The target is a DUF2171 domain-containing protein from Deinococcus.

Target sequence: MSNQEMRAMEQTLGTELRAKIVEHLPIKDLDGEHVGTVDRLEGDQIRLTKTEAMEGKDHSLKLSDVRSVDDLGVYLSKRQSELHF

Starting nanobody, numbered sequentially along the chain: QVQLQESGGGLEQPGGSLRLSCATSGVSGVLLFVGWYRQAPGKQRELVATFLLNRGTKYADFVEGRFTISRDNAKNTVYLQMNGLRPEDTAVYYCHASEYSAADDRPEHYWGQGTQVTVSS

Every structure and outcome here comes from computation, and no affinity has been measured.

The first candidate makes the change L32R in CDR1 and ranks worse than the starting design. The leucine rests against E10, L13 and G14 on a target helix, whereas the arginine variant cannot be placed on the target with confidence. A long, charged side chain probably suits this largely nonpolar spot poorly, even with a glutamate nearby.

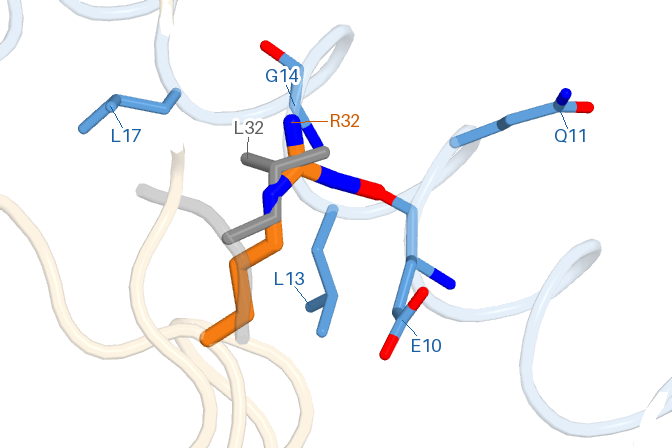
L32R beside target E10, L13 and G14, with the old side chain gray, the new one orange and target residues blue. Each close-up shows one of several predicted models, with close polar atoms joined by dashes; the text counts only contacts that most of the models share.

Combining S28P, G29S and F33G in CDR1 with Y100N in CDR3 is computed to be unfavorable. No reliable pose emerges. The changes remove the S28 side chain that hydrogen-bonds to target D44, along with two aromatic rings: F33 covers target M6, M9, E10 and L13, and Y100 covers G14, L17 and R18. Losing that much packing is a plausible cause, though no single change can be blamed.

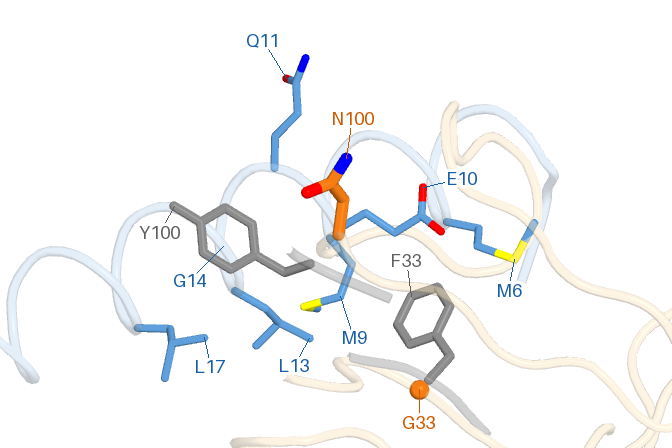
F33G and Y100N laid onto the earlier pose, near target M6, M9, L13 and L17.

With P107E in CDR3, the nanobody is predicted to bind more tightly, and this becomes the current lead. Glutamate packs against target E10 just as proline does. Nearby, binder A103 gains contact with target G43 and a backbone hydrogen bond to D44, while binder S101 loses its bond to D44. Since two acids should not attract, the benefit may come from a resettled loop.

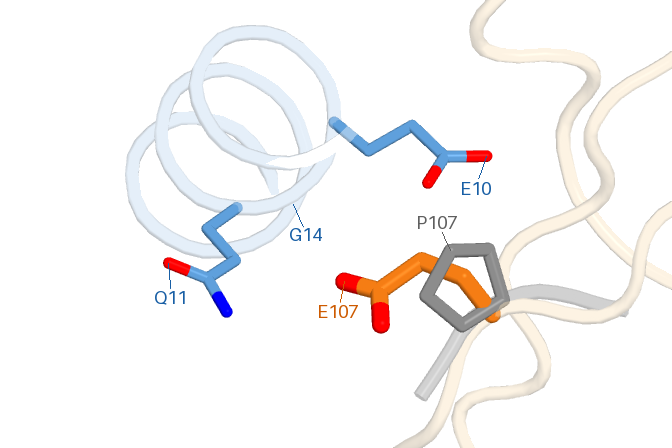
P107E next to target E10, Q11 and G14.

N54R, in CDR2, is expected to give a far weaker binder. The asparagine lies against target V69 and hydrogen-bonds to its backbone, and with arginine the binding pose becomes uncertain. A short polar side chain may fit beside this strand in a way that a long one cannot.

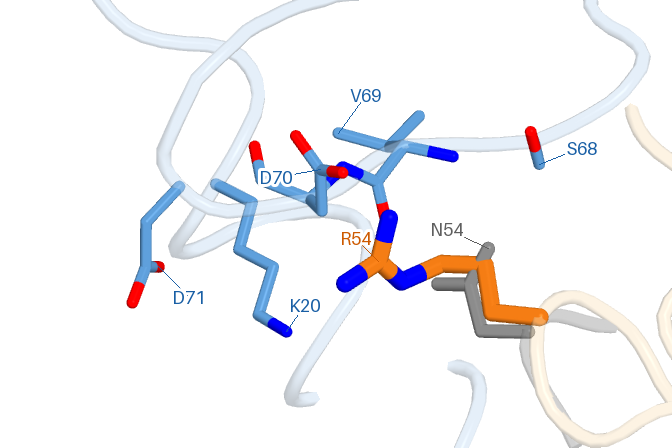
N54R laid onto the earlier pose, near target K20, V69 and D70.

A candidate carrying G29R, N54L, Y100I and D105G ranks far worse. It too lacks a dependable pose. Leucine cannot make the side-chain hydrogen bond to target V69, isoleucine replaces the ring lying on target L17 and R18, and glycine gives up a salt bridge to R18. Arginine also adds bulk where glycine only grazes the target. Any of these could contribute.

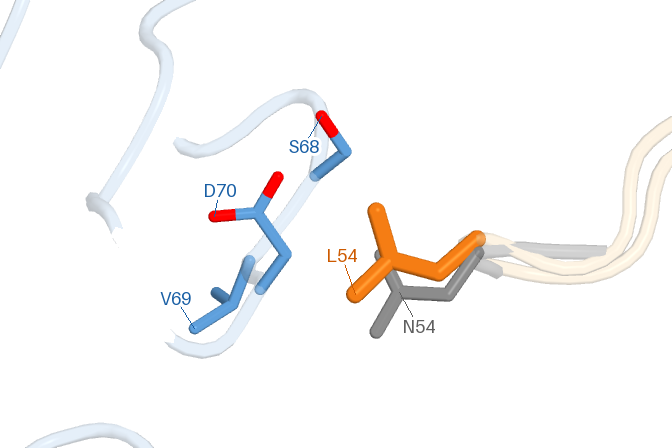
N54L laid onto the earlier pose, beside target S68, V69 and D70.

Pairing L32N with D105F is computed to be highly unfavorable. The complex is again too uncertain to interpret. One change makes the leucine's position against target L13 polar, and the other removes the acid paired with target R18, so their effects cannot be separated.

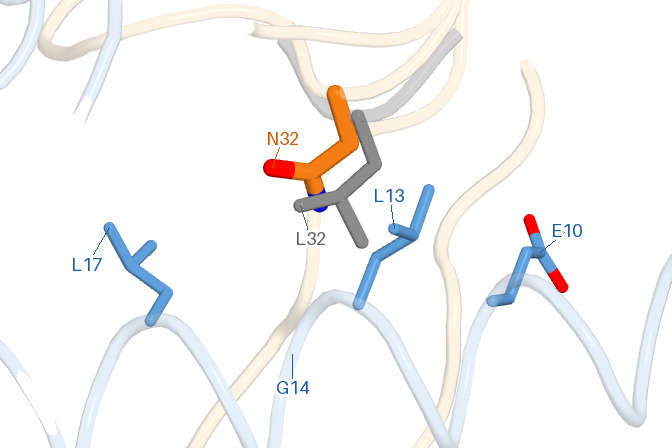
L32N laid onto the earlier pose, facing target E10, L13, G14 and L17.

L53W in CDR2 is expected to make a stronger binder and takes over as the current lead. Leucine touches only target L17, while tryptophan also reaches V69 and hydrogen-bonds to the backbone of V66. The broad ring, with its NH donor, seems to make fuller use of the surface between helix and strand. That apparently outweighs the contacts lost between binder L32 and target G14, and between binder F33 and target L13.

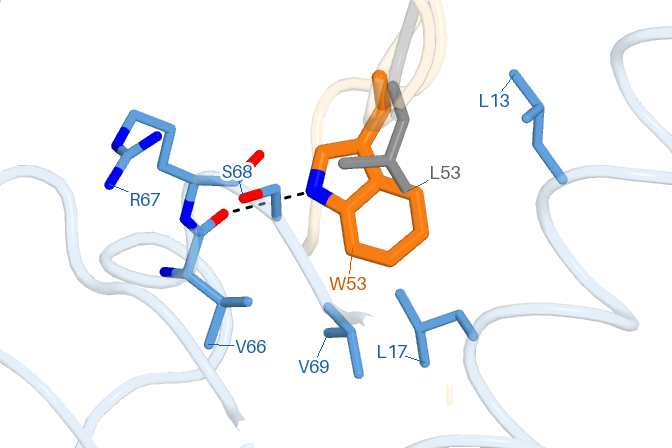
L53W among target L13, L17, V66 and V69.

Next come E99L and E107P in CDR3, which together rank better and are both carried forward. Position 99 has no consistent target contact with either residue. The restored proline still packs on target E10 and removes a negative charge that by now sits close to it. Binder F33 regains target L13, V30 shifts from target L63 to V66, and W53 trades target V66 and V69 for E16. Relief of repulsion may help, but neither change is tested alone.

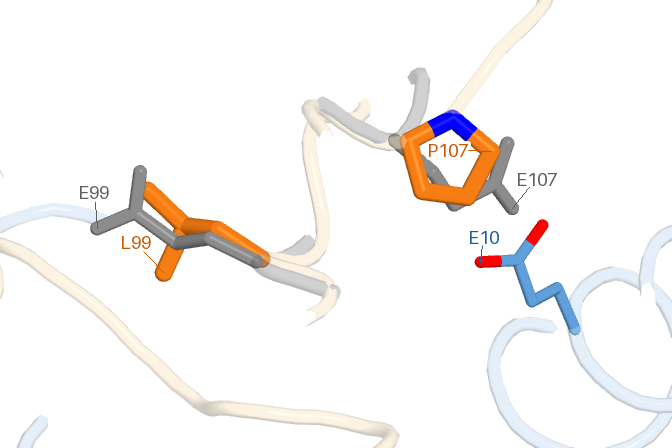
E99L and E107P with target E10, the old binder laid onto the new pose.

After L32T, the nanobody is predicted to bind much more weakly. Threonine keeps the contact with target L13 but loses E10. Taken with the arginine and asparagine candidates, this suggests that the position needs both the reach and the nonpolar character of leucine.

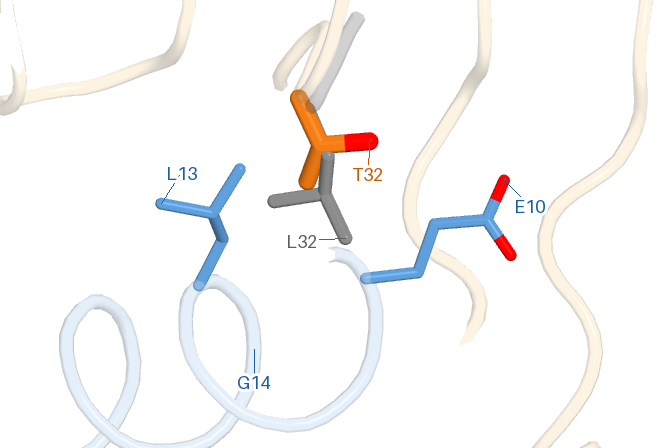
L32T against target E10, L13 and G14.

V30I together with A102V ranks far worse. Isoleucine retains valine's contacts with target L17 and V66 and adds R67. Meanwhile, position 102 loses its packing on target D44, and binder Y100 comes away from target R18. The extra bulk may displace the loops, although it is unclear which change is responsible.

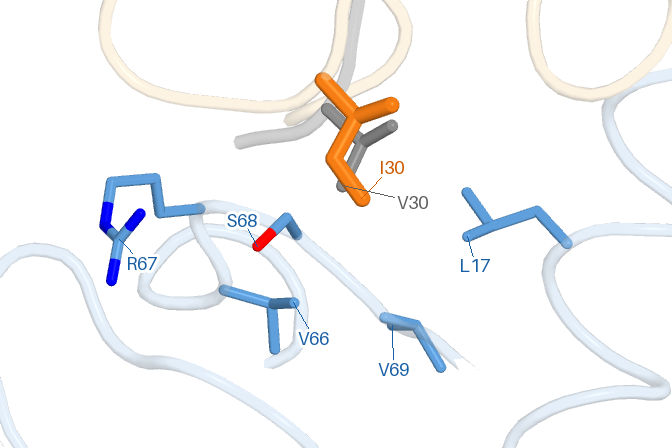
V30I near target L17, V66 and R67.

S101G in CDR3 is computed to be about neutral, so the current lead stands. Serine makes no lasting contact in this background, while glycine forms a backbone-to-backbone hydrogen bond with target S64. Binder D104 also approaches target D44, and that repulsion may cancel the gain.

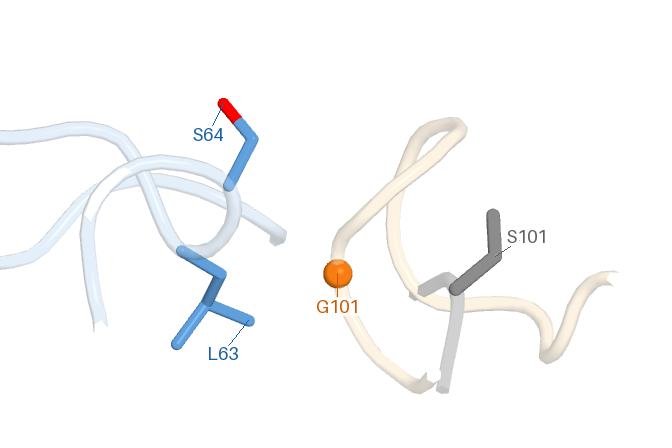
S101G beside target L63 and S64.

The set V30I, N54H, R55G and A102V is expected to be a much weaker binder. It yields no trustworthy pose. Besides repeating an unfavorable pair, it strips away R55, which packs on target L13 and forms a salt bridge with E16. N54 only brushes target K20 at this stage. The individual costs are unknown.

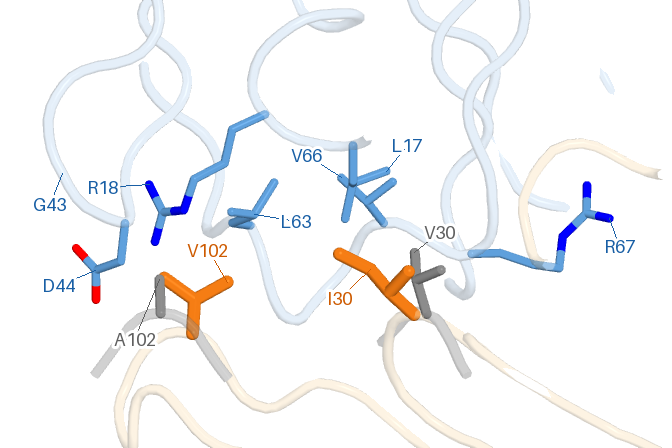
V30I and A102V with target L17, D44, L63 and V66.

On its own, V30L ranks worse. Valine packs on target L17 and V66; leucine keeps L17, extends to R67 and S68, and meets V66 through a backbone hydrogen bond. However, neighboring binder G29 loses its backbone bond to target S64. As with isoleucine, a larger side chain reaches further without benefit, perhaps because it nudges CDR1 out of place.

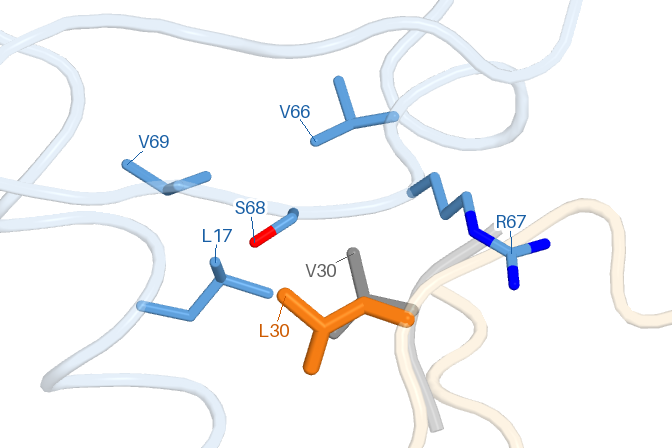
V30L alongside target L17, V66, R67 and S68.

A103K in CDR3 leaves predicted binding essentially unchanged and is not kept. Alanine only skims target D44, and lysine forms no stable contact. An opposite charge nearby evidently does not guarantee a salt bridge.

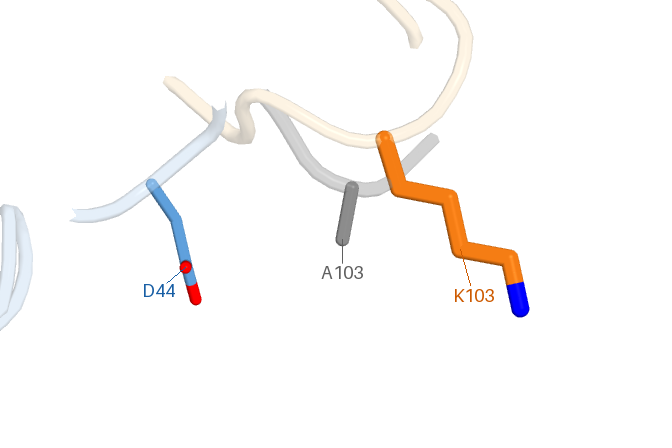
A103K near target D44.

Together, L31F, S101G, A102V and A103F are computed to be favorable, giving a new current lead. G101 again bonds to the backbone of target S64. F31 has no persistent target contact, and V102 and F103 only graze S64 and D44, respectively. Elsewhere, binder S28 gains packing on target S64, and D105 gains a salt bridge to target R18 and contact with G43, while Y100 leaves target G14. S101G alone is neutral and A102V also appears in poorer candidates, so the benefit may lie in how the combination shapes the loops.

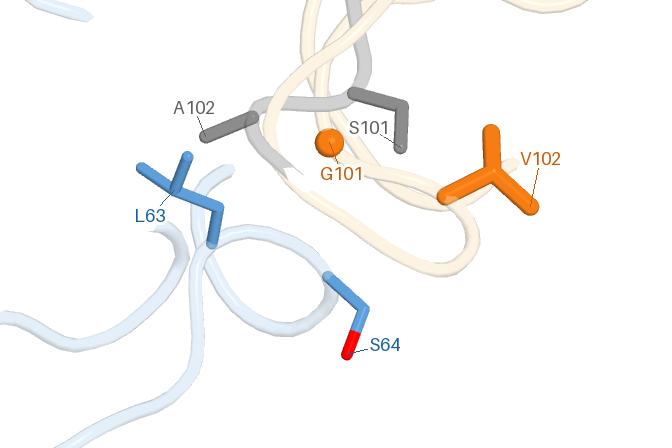
S101G and A102V near target L63 and S64, the old binder laid onto the new pose.

The D105F candidate is predicted to bind more weakly. Aspartate forms a salt bridge with target R18 and touches G43 and D44. Phenylalanine packs on R18 and G43 but offers no charge, which suggests that the ionic pairing is worth more here than added nonpolar surface.

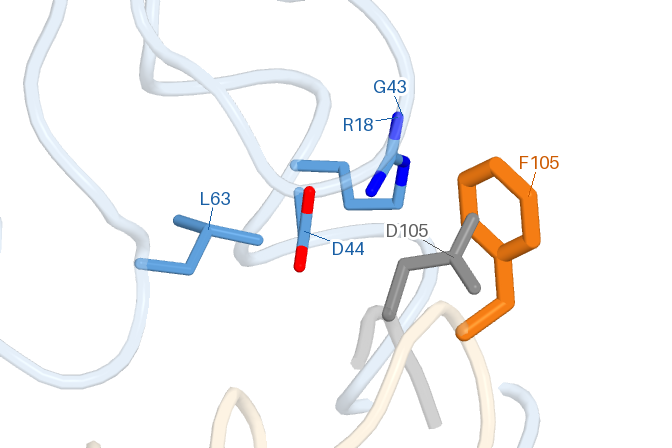
D105F among target R18, G43 and D44.

With N54E, the design ranks far worse. Asparagine has only marginal contact with target K20, whereas glutamate forms a salt bridge to it, so the contacts do not explain the drop. Every replacement tried here is larger than asparagine and appears in a poorer candidate, hinting at a constraint on space or CDR2 shape.

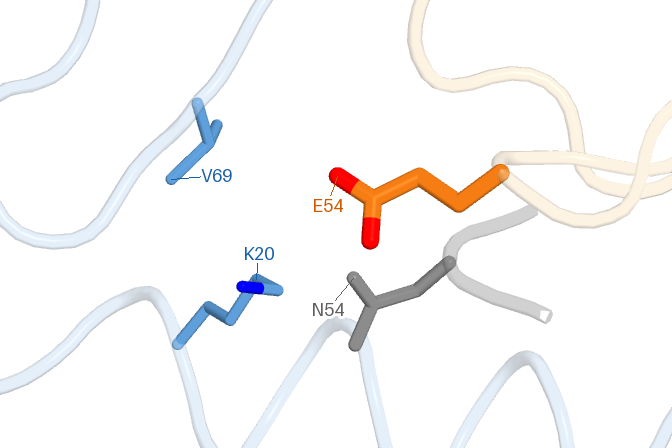
N54E beside target K20 and V69.

The best design overall carries L31F, L53W, E99L, S101G, A102V and A103F, with proline back at position 107. It ranks far better than the starting nanobody, and its interface is predicted with confidence.

Final sequence: QVQLQESGGGLEQPGGSLRLSCATSGVSGVFLFVGWYRQAPGKQRELVATFLWNRGTKYADFVEGRFTISRDNAKNTVYLQMNGLRPEDTAVYYCHASLYGVFDDRPEHYWGQGTQVTVSS

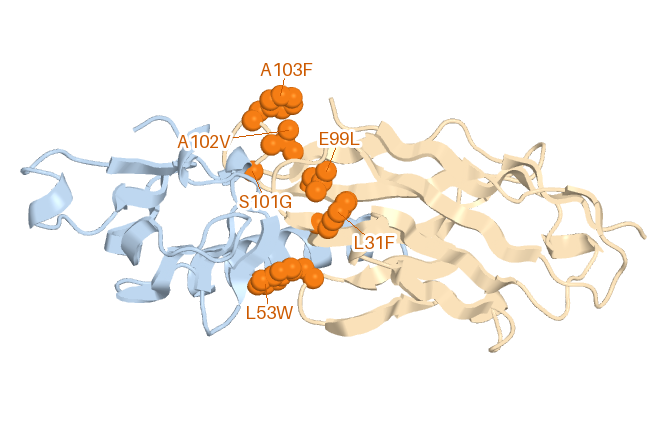
The final complex, with the target pale blue, the binder pale orange and side chains that differ from the start as orange spheres.

The predictions favor a binder that covers the target's helical face from M6 to L17 with nonpolar side chains of the right size. On the binder, that means compact valine at 30, leucine at 32 and tryptophan at 53, which finally spans target L13, E16, L17 and K20. The aromatics F33 and Y100 extend this cover, though they are only ever changed alongside other residues.

Polar contacts surround this core. Binder D105 pairs with target R18, R55 pairs with E16, and S98 and H109 hydrogen-bond to E10; of these, only D105 is tested alone. Glycines at binder positions 29 and 101 bond to the target's backbone at S64, with G29 also reaching V66.

The predictions argue against polar or charged residues at 32, extra bulk at 30, replacing N54 and trading the acid at 105 for an aromatic ring. They also show that a new contact, even a salt bridge, is not enough to make a change favorable.